# Reading a minibinder's interface with a cupin, side chain by side chain

The starting design is an 89-residue helical minibinder that rests mainly on its second and fourth helices. Its target is a cupin from a Verrucomicrobiota bacterium.

Target sequence: MERVRAELARKAEALMTWKPIPLSTFRRVLPPEIRSAWVFILRAGADTGAERHPNSHQRMMSFEGSGDLQTGDPGQWQSNILISDPAAPLEQRWISIPPNVWHRPVVGRDADWAVVSFHTVEAHELIEEKPDTSSKSGTKQMKYLATKVRRKS

Starting design: MSRRKSEAELIEELRELLAEMDDEDFDDEDDEESLIEFVREMLEMIGRRPGPGGWLAYMLEQIKKMPPGRRRRAAAFVRAFLDYQRAFQ

Co-folded model of the target and the binder:
């Protein structure tokens, strides 16, 4: 069981890597409701699964590469193709994801996809909710930073 | 000797800069940690100069000092960030 759990954590890191950027770094230039920024690098071919945030309004920009940020409900996805061409219209490079909207990034096979997400909560308070068939509610919520796997022996 | 540029002049300068870089090769040797650190650095630089007129002028000056590959990436980031500020205020 522990090996399976560790292998799943490595699989998640193999699909994407990310880092939060603290509010203190940039607070004065962002709209006051933005309380954290996050960089995600999703690997070519990645499909990281569905999640939603009950406590944040996310604004995400496609910075390098392209991908499909699918939104809606599991089983009823709407495609939102985002590209990184700076000459493209805003709605092809940015997406606004209200609280509780399920979203699922899907990356084509040709290139990694770099995105920057802005959230309306501080990084340590951001909650992710994922589907969980073992849960009575069908989902599980955790602080996003607490989902990092800690492996110590 | 330079006069202070208006916001409209700075936005046009950014557009021209991006147009000049359309045919540059992207450096695909960058690793993921380098790209993450790049974005952190850009947000830090922008954060030192609040407001579109102040931070944009500063960023355009900094971009001119960068190597060509980094310059394209920085200009694209600045354009995306400017669009965010204007669209979501």
């Amino acid at each position: 069981m522990e090996r399976v759990r560790a292998e799943l954590a490595r699989k998640a890191e193999a699909l994407m890597t990310w880092k939060p950027i603290p509010l203190s770094t940039f607070r004065r230039v962002l709209p006051p409701e933005i309380r954290s920024a996050w960089v995600f690098i999703l690997r070519a071919g990645a499909d990281t699964g569905a999640e939603r945030h009950p406590n944040s309004h996310q604004r995400m920009m496609s910075f390098e590469g392209s991908g499909d940020l699918q939104t809606g409900d599991p089983g009823q996805w709407q495609s939102n193709i985002l590209i990184s061409d700076p000459a493209a219209p805003l709605e092809q490079r940015w997406i606004s994801i209200p609280p509780n909207v399920w979203h699922r990034p899907v990356v084509g096979r040709d290139a990694d996809w770099a995105v920057v997400s802005f959230h309306t909560v501080e990084a340590h308070e951001l909650i992710e909710e994922k589907p969980d068939t073992s849960s009575k509610s069908g989902t599980k919520q955790m602080k996003y930073l607490a989902t990092k796997v800690r492996r110590k022996s | 000797m330079s006069r202070r540029k208006s916001e409209a002049e700075l936005i046009e300068e950014l557009r021209e800069l991006l147009a000049e870089m359309d045919d540059e090769d992207f450096d695909d040797e960058d690793d993921e940690e380098s790209l993450i650190e790049f974005v952190r650095e850009m947000l830090e630089m922008i954060g030192r100069r609040p407001g579109p007129g102040g931070w944009l002028a500063y960023m355009l000056e900094q971009i001119k000092k960068m190597p060509p590959g980094r310059r394209r990436r920085a200009a694209a980031f600045v354009r995306a960030f400017l669009d965010y500020q204007r669209a979501f205020q």

Binder helix 2 lies across the target's strands, with L35, I36 and V39 against a hydrophobic patch that includes target V39, I41 and F63. Helix 4 runs from target F63 toward L30 and W94, while its R73 and D83 form salt bridges with target E64 and R93.

All structures and binding outcomes here are computed, not measured. Substitutions always refer to the binder, and each design is built on the best design so far.

## The strand surface

Problem: Does F77->I leave predicted binding unchanged?

Solution: No, it drops sharply. F77 on helix 4 rests against target M61 and F63, and with isoleucine the binder cannot be placed reliably. A short, branched side chain may be a poor stand-in for a flat ring.

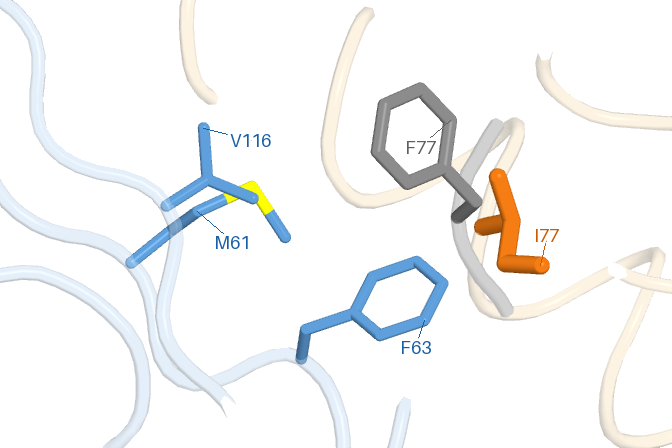
F77->I beside target M61, F63 and V116, with the old side chain gray, the new one orange and target residues blue. Only one of the repeated predictions is pictured each time, with dashes for its possible hydrogen bonds; the discussion ignores those that don't recur across predictions.

Problem: Does I36->L tend to improve or spoil modelled binding?

Solution: It seems to do neither, so I36 stays. This helix 2 isoleucine touches target T17, W18, K19, V39 and I41. Leucine keeps only V39 and I41, suggesting that this hydrophobic pair supplies much of what the position needs.

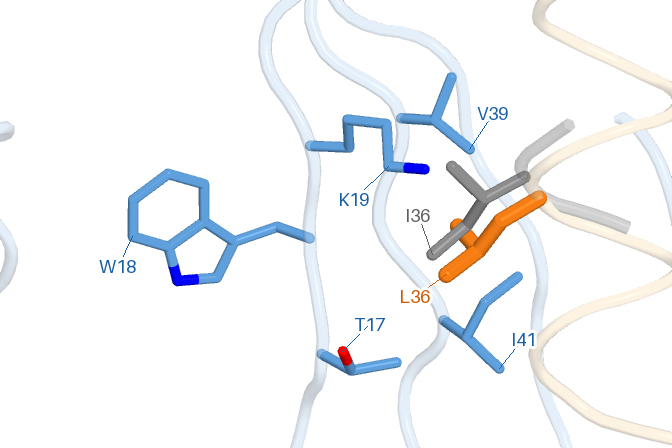
I36->L beside target T17, W18, K19, V39 and I41.

Problem: Is the R40->I design predicted to bind more tightly or more loosely?

Solution: More tightly, and I40 is carried forward. Arginine at this helix 2 position leans on target I21, whereas isoleucine meets target K19. A neutral side chain may sit more comfortably along that lysine than another positive charge does.

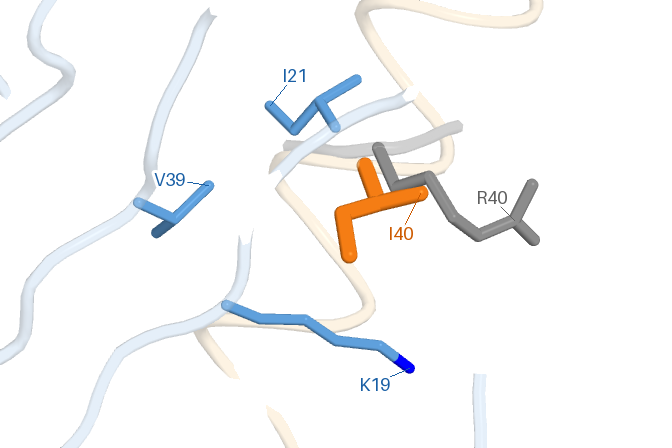
R40->I beside target K19, I21 and V39.

Problem: Is complex formation favored or disfavored by E32->Y + F77->W?

Solution: Strongly disfavored in the prediction, with no dependable bound arrangement. Tyrosine removes the helix 2 glutamate that hydrogen-bonds to target T17 and pairs with target R43. Tryptophan puts a larger ring where F77 meets target M61 and F63. Lost charge pairing, crowding or both could be responsible.

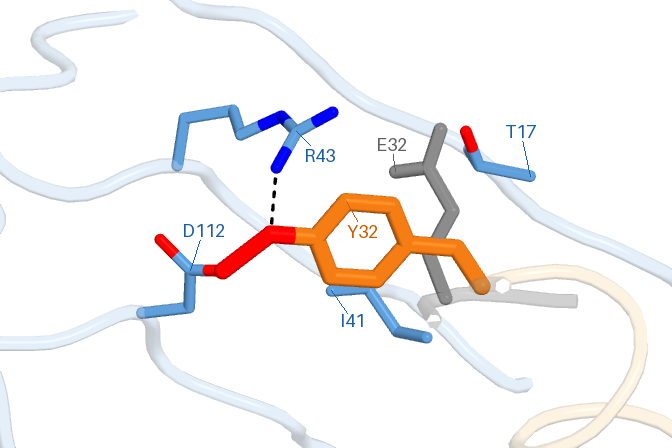
E32->Y beside target T17, I41, R43 and D112.

## Along helix 4 and its tail

Problem: Does F88->A raise, lower or preserve predicted binding?

Solution: It lowers it. F88, just beyond helix 4, lies against target R59, while alanine touches target P31 instead. Binder F81 and Q85 pick up contacts, but these apparently do not make up for the ring's broad surface.

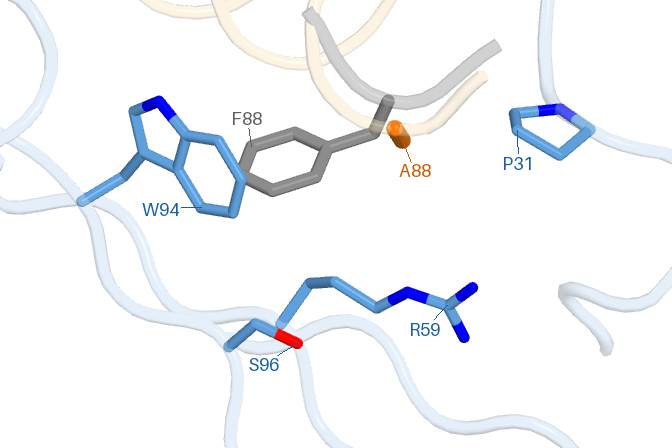
F88->A beside target P31, R59, W94 and S96.

Problem: Is R73->L predicted to improve on the best design so far?

Solution: No, it is a large step backward, and the binder's placement becomes uncertain. R73 both lies against target F63 and forms a salt bridge with target E64. Leucine offers hydrophobic surface but no charge, which probably explains the loss.

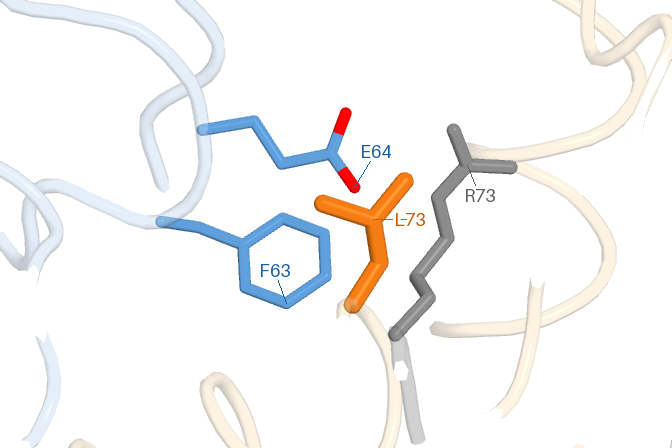
R73->L, laid onto the earlier design's pose, beside target F63 and E64.

Problem: Does F77->L leave computed binding unchanged?

Solution: No, it goes down. Leucine still reaches target M61 and F63, so the contacts alone do not explain the drop. Since isoleucine also loses here, the site seems to prefer phenylalanine's shape to hydrophobicity alone.

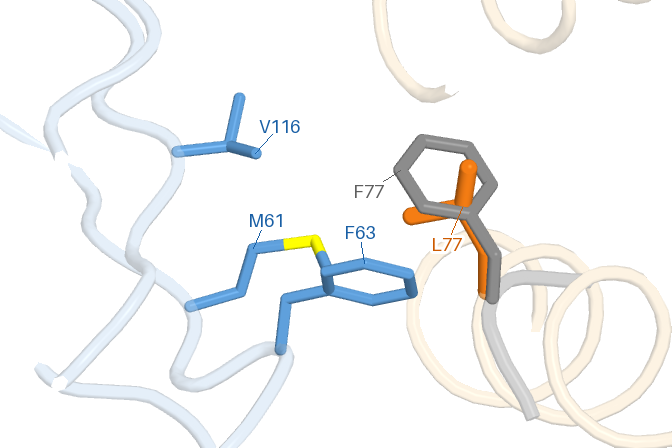
F77->L beside target M61, F63 and V116.

## Around target F118

Problem: Does L43->F + I46->V tend to improve or spoil predicted binding?

Solution: It tends to improve it, and both helix 2 substitutions are kept. L43 touches only target I21, while phenylalanine also reaches target F26, V116 and F118. Position 46 meets target V29 either way. Fuller packing at 43 is a plausible cause, though this design does not separate the two changes.

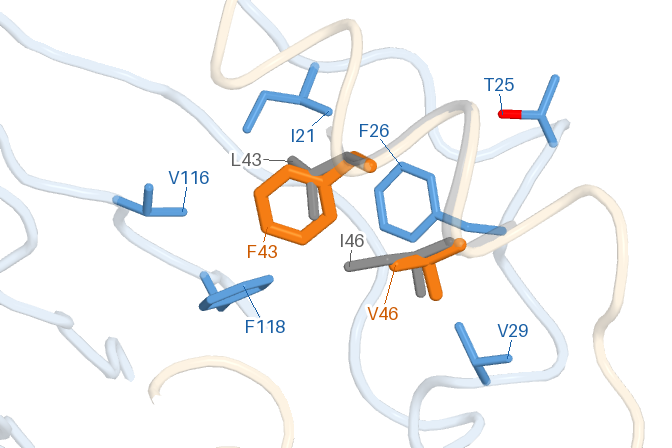
L43->F + I46->V beside target I21, F26, V29, V116 and F118.

Problem: Is the F88->I design expected to bind more tightly or more loosely?

Solution: Far more loosely. In the best design so far, F88 now nestles among target L30, P31, I34, R59 and F118. Isoleucine yields no convincing complex, perhaps because, like alanine, it cannot cover what the ring does.

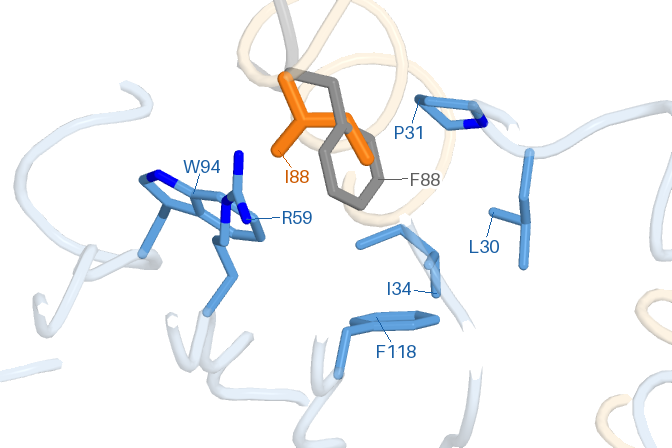
F88->I, laid onto the earlier design's pose, beside target L30, P31, I34, R59, W94 and F118.

## Helix 2 and the loop beyond it

Problem: Is modelled complex formation favored or disfavored by E44->A?

Solution: Neither; it is about the same, and E44 stays. Glutamate only grazes target T25, and alanine rests against the same residue, so the charge appears to contribute little.

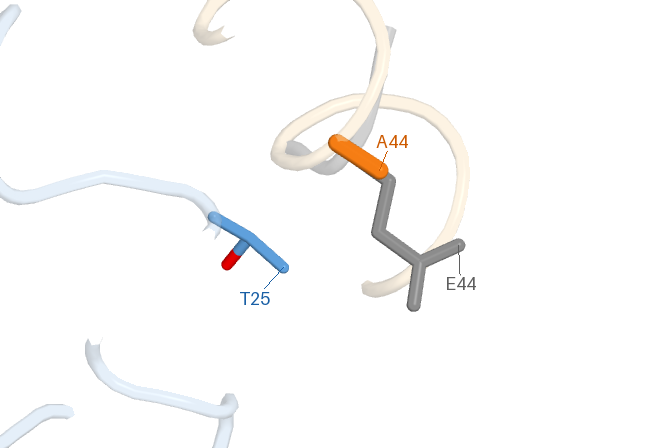
E44->A beside target T25.

Problem: Does V39->W raise, lower or preserve predicted binding?

Solution: It lowers it greatly. The binder's valine fits against target V39 and F63, whereas the tryptophan design has no trustworthy placement. There is probably too little room between helix and strands for a double ring.

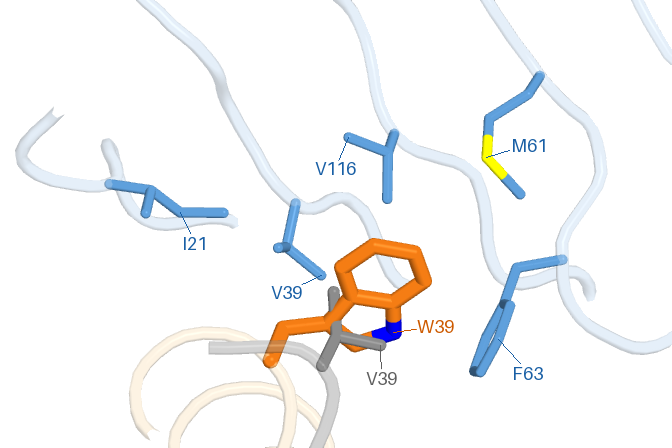
Binder V39->W beside target I21, V39, M61, F63 and V116.

Problem: Is R49->S predicted to improve on the best design so far?

Solution: Yes, and S49 is carried forward. The loop arginine has no lasting contact with the target. With serine, the backbones of binder S49 and G47 both hydrogen-bond to target R28. Removing a long, positive side chain may let the loop approach that arginine.

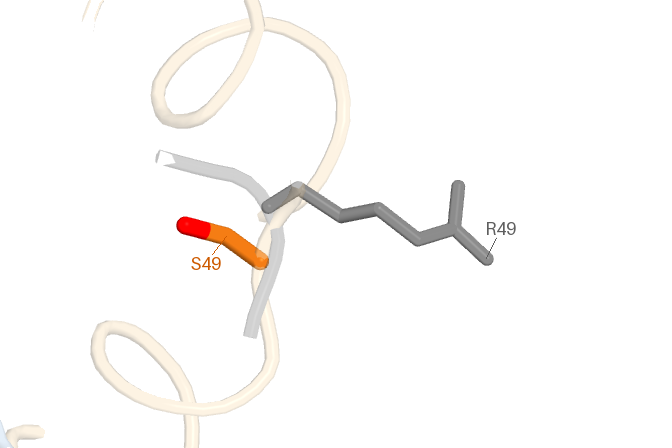
R49->S, with no target residue close enough to be drawn.

Problem: Does F43->V leave computed binding unchanged?

Solution: No, it falls steeply. Valine keeps target I21 and F26 but loses V116 and F118, and binder G47 loses its hydrogen bond to target R28. This single substitution supports the idea that the ring's reach to the strands matters.

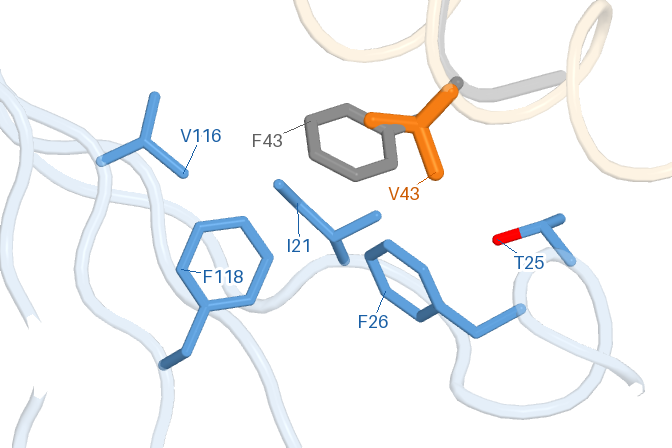
F43->V beside target I21, F26, V116 and F118.

Problem: Does F43->N tend to improve or spoil modelled binding?

Solution: It spoils it badly. Asparagine keeps target I21 and F26 and adds hydrogen bonds to target T25 and the backbone of target P22. Yet it too misses V116 and F118, and the binder loop loses its hydrogen bonds to target R28. The new polar contacts seem a poor trade for aromatic packing.

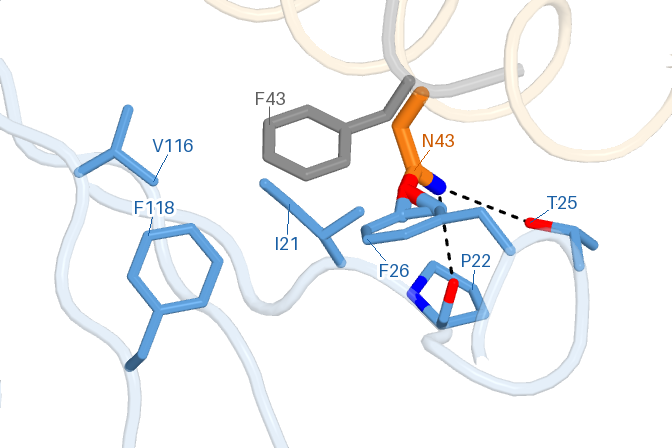
F43->N beside target I21, P22, T25, F26, V116 and F118.

## Between target L30 and W94

Problem: Is the F81->I + Y84->F design predicted to bind more tightly or more loosely?

Solution: More tightly, and both helix 4 substitutions are kept. Position 81 holds on to target L30 but gives up V29. Position 84 keeps target R59, W94 and F118, and exchanges M61 for L30, P31 and I34. Shedding the hydroxyl may help the ring settle against this hydrophobic loop, but neither substitution can be credited alone.

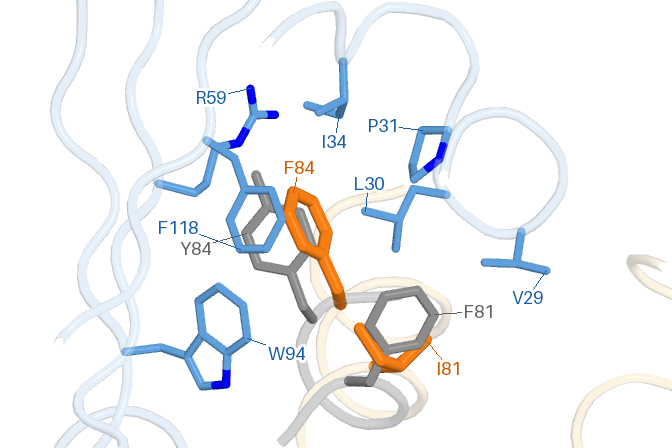
F81->I + Y84->F beside target V29, L30, P31, I34, R59, W94 and F118.

## The whole interface

The highest-ranked design carries R40->I + L43->F + I46->V + R49->S + F81->I + Y84->F. It is predicted to bind far better than the start, and its interface is modelled with confidence.

Final design: MSRRKSEAELIEELRELLAEMDDEDFDDEDDEESLIEFVIEMFEMVGRSPGPGGWLAYMLEQIKKMPPGRRRRAAAFVRAILDFQRAFQ

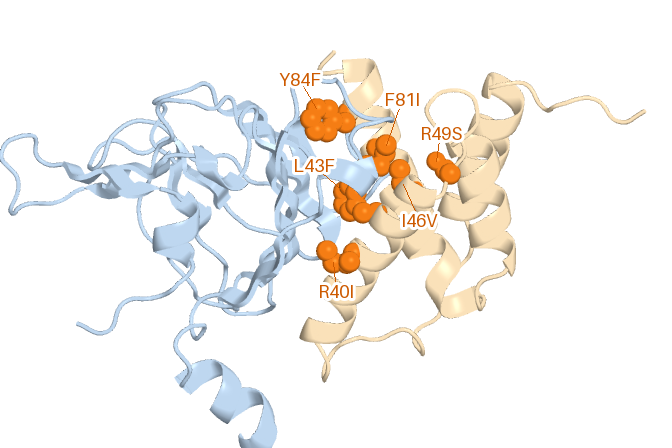
The final complex, with the target pale blue, the binder pale orange and side chains that differ from the start as orange spheres.

On helix 2, the predictions favor hydrophobic side chains sized to their sites: phenylalanine at 43 to reach target V116 and F118, compact valine at 39, and isoleucine over arginine at 40. Position 36 accepts leucine as well as isoleucine, and 44 tolerates alanine. In the following loop, serine is preferred to arginine at 49, where the backbone meets target R28.

Along helix 4 and its tail, they favor arginine at 73 opposite target E64, phenylalanine at 77 against target F63, and phenylalanine at 88 near target R59. Binder I81 and F84 are favored as a pair beside target L30.

The same predictions argue against shrinking the rings at 43, 77 or 88, putting a polar side chain like asparagine at 43, forcing tryptophan into 39, or giving up the salt bridge at 73.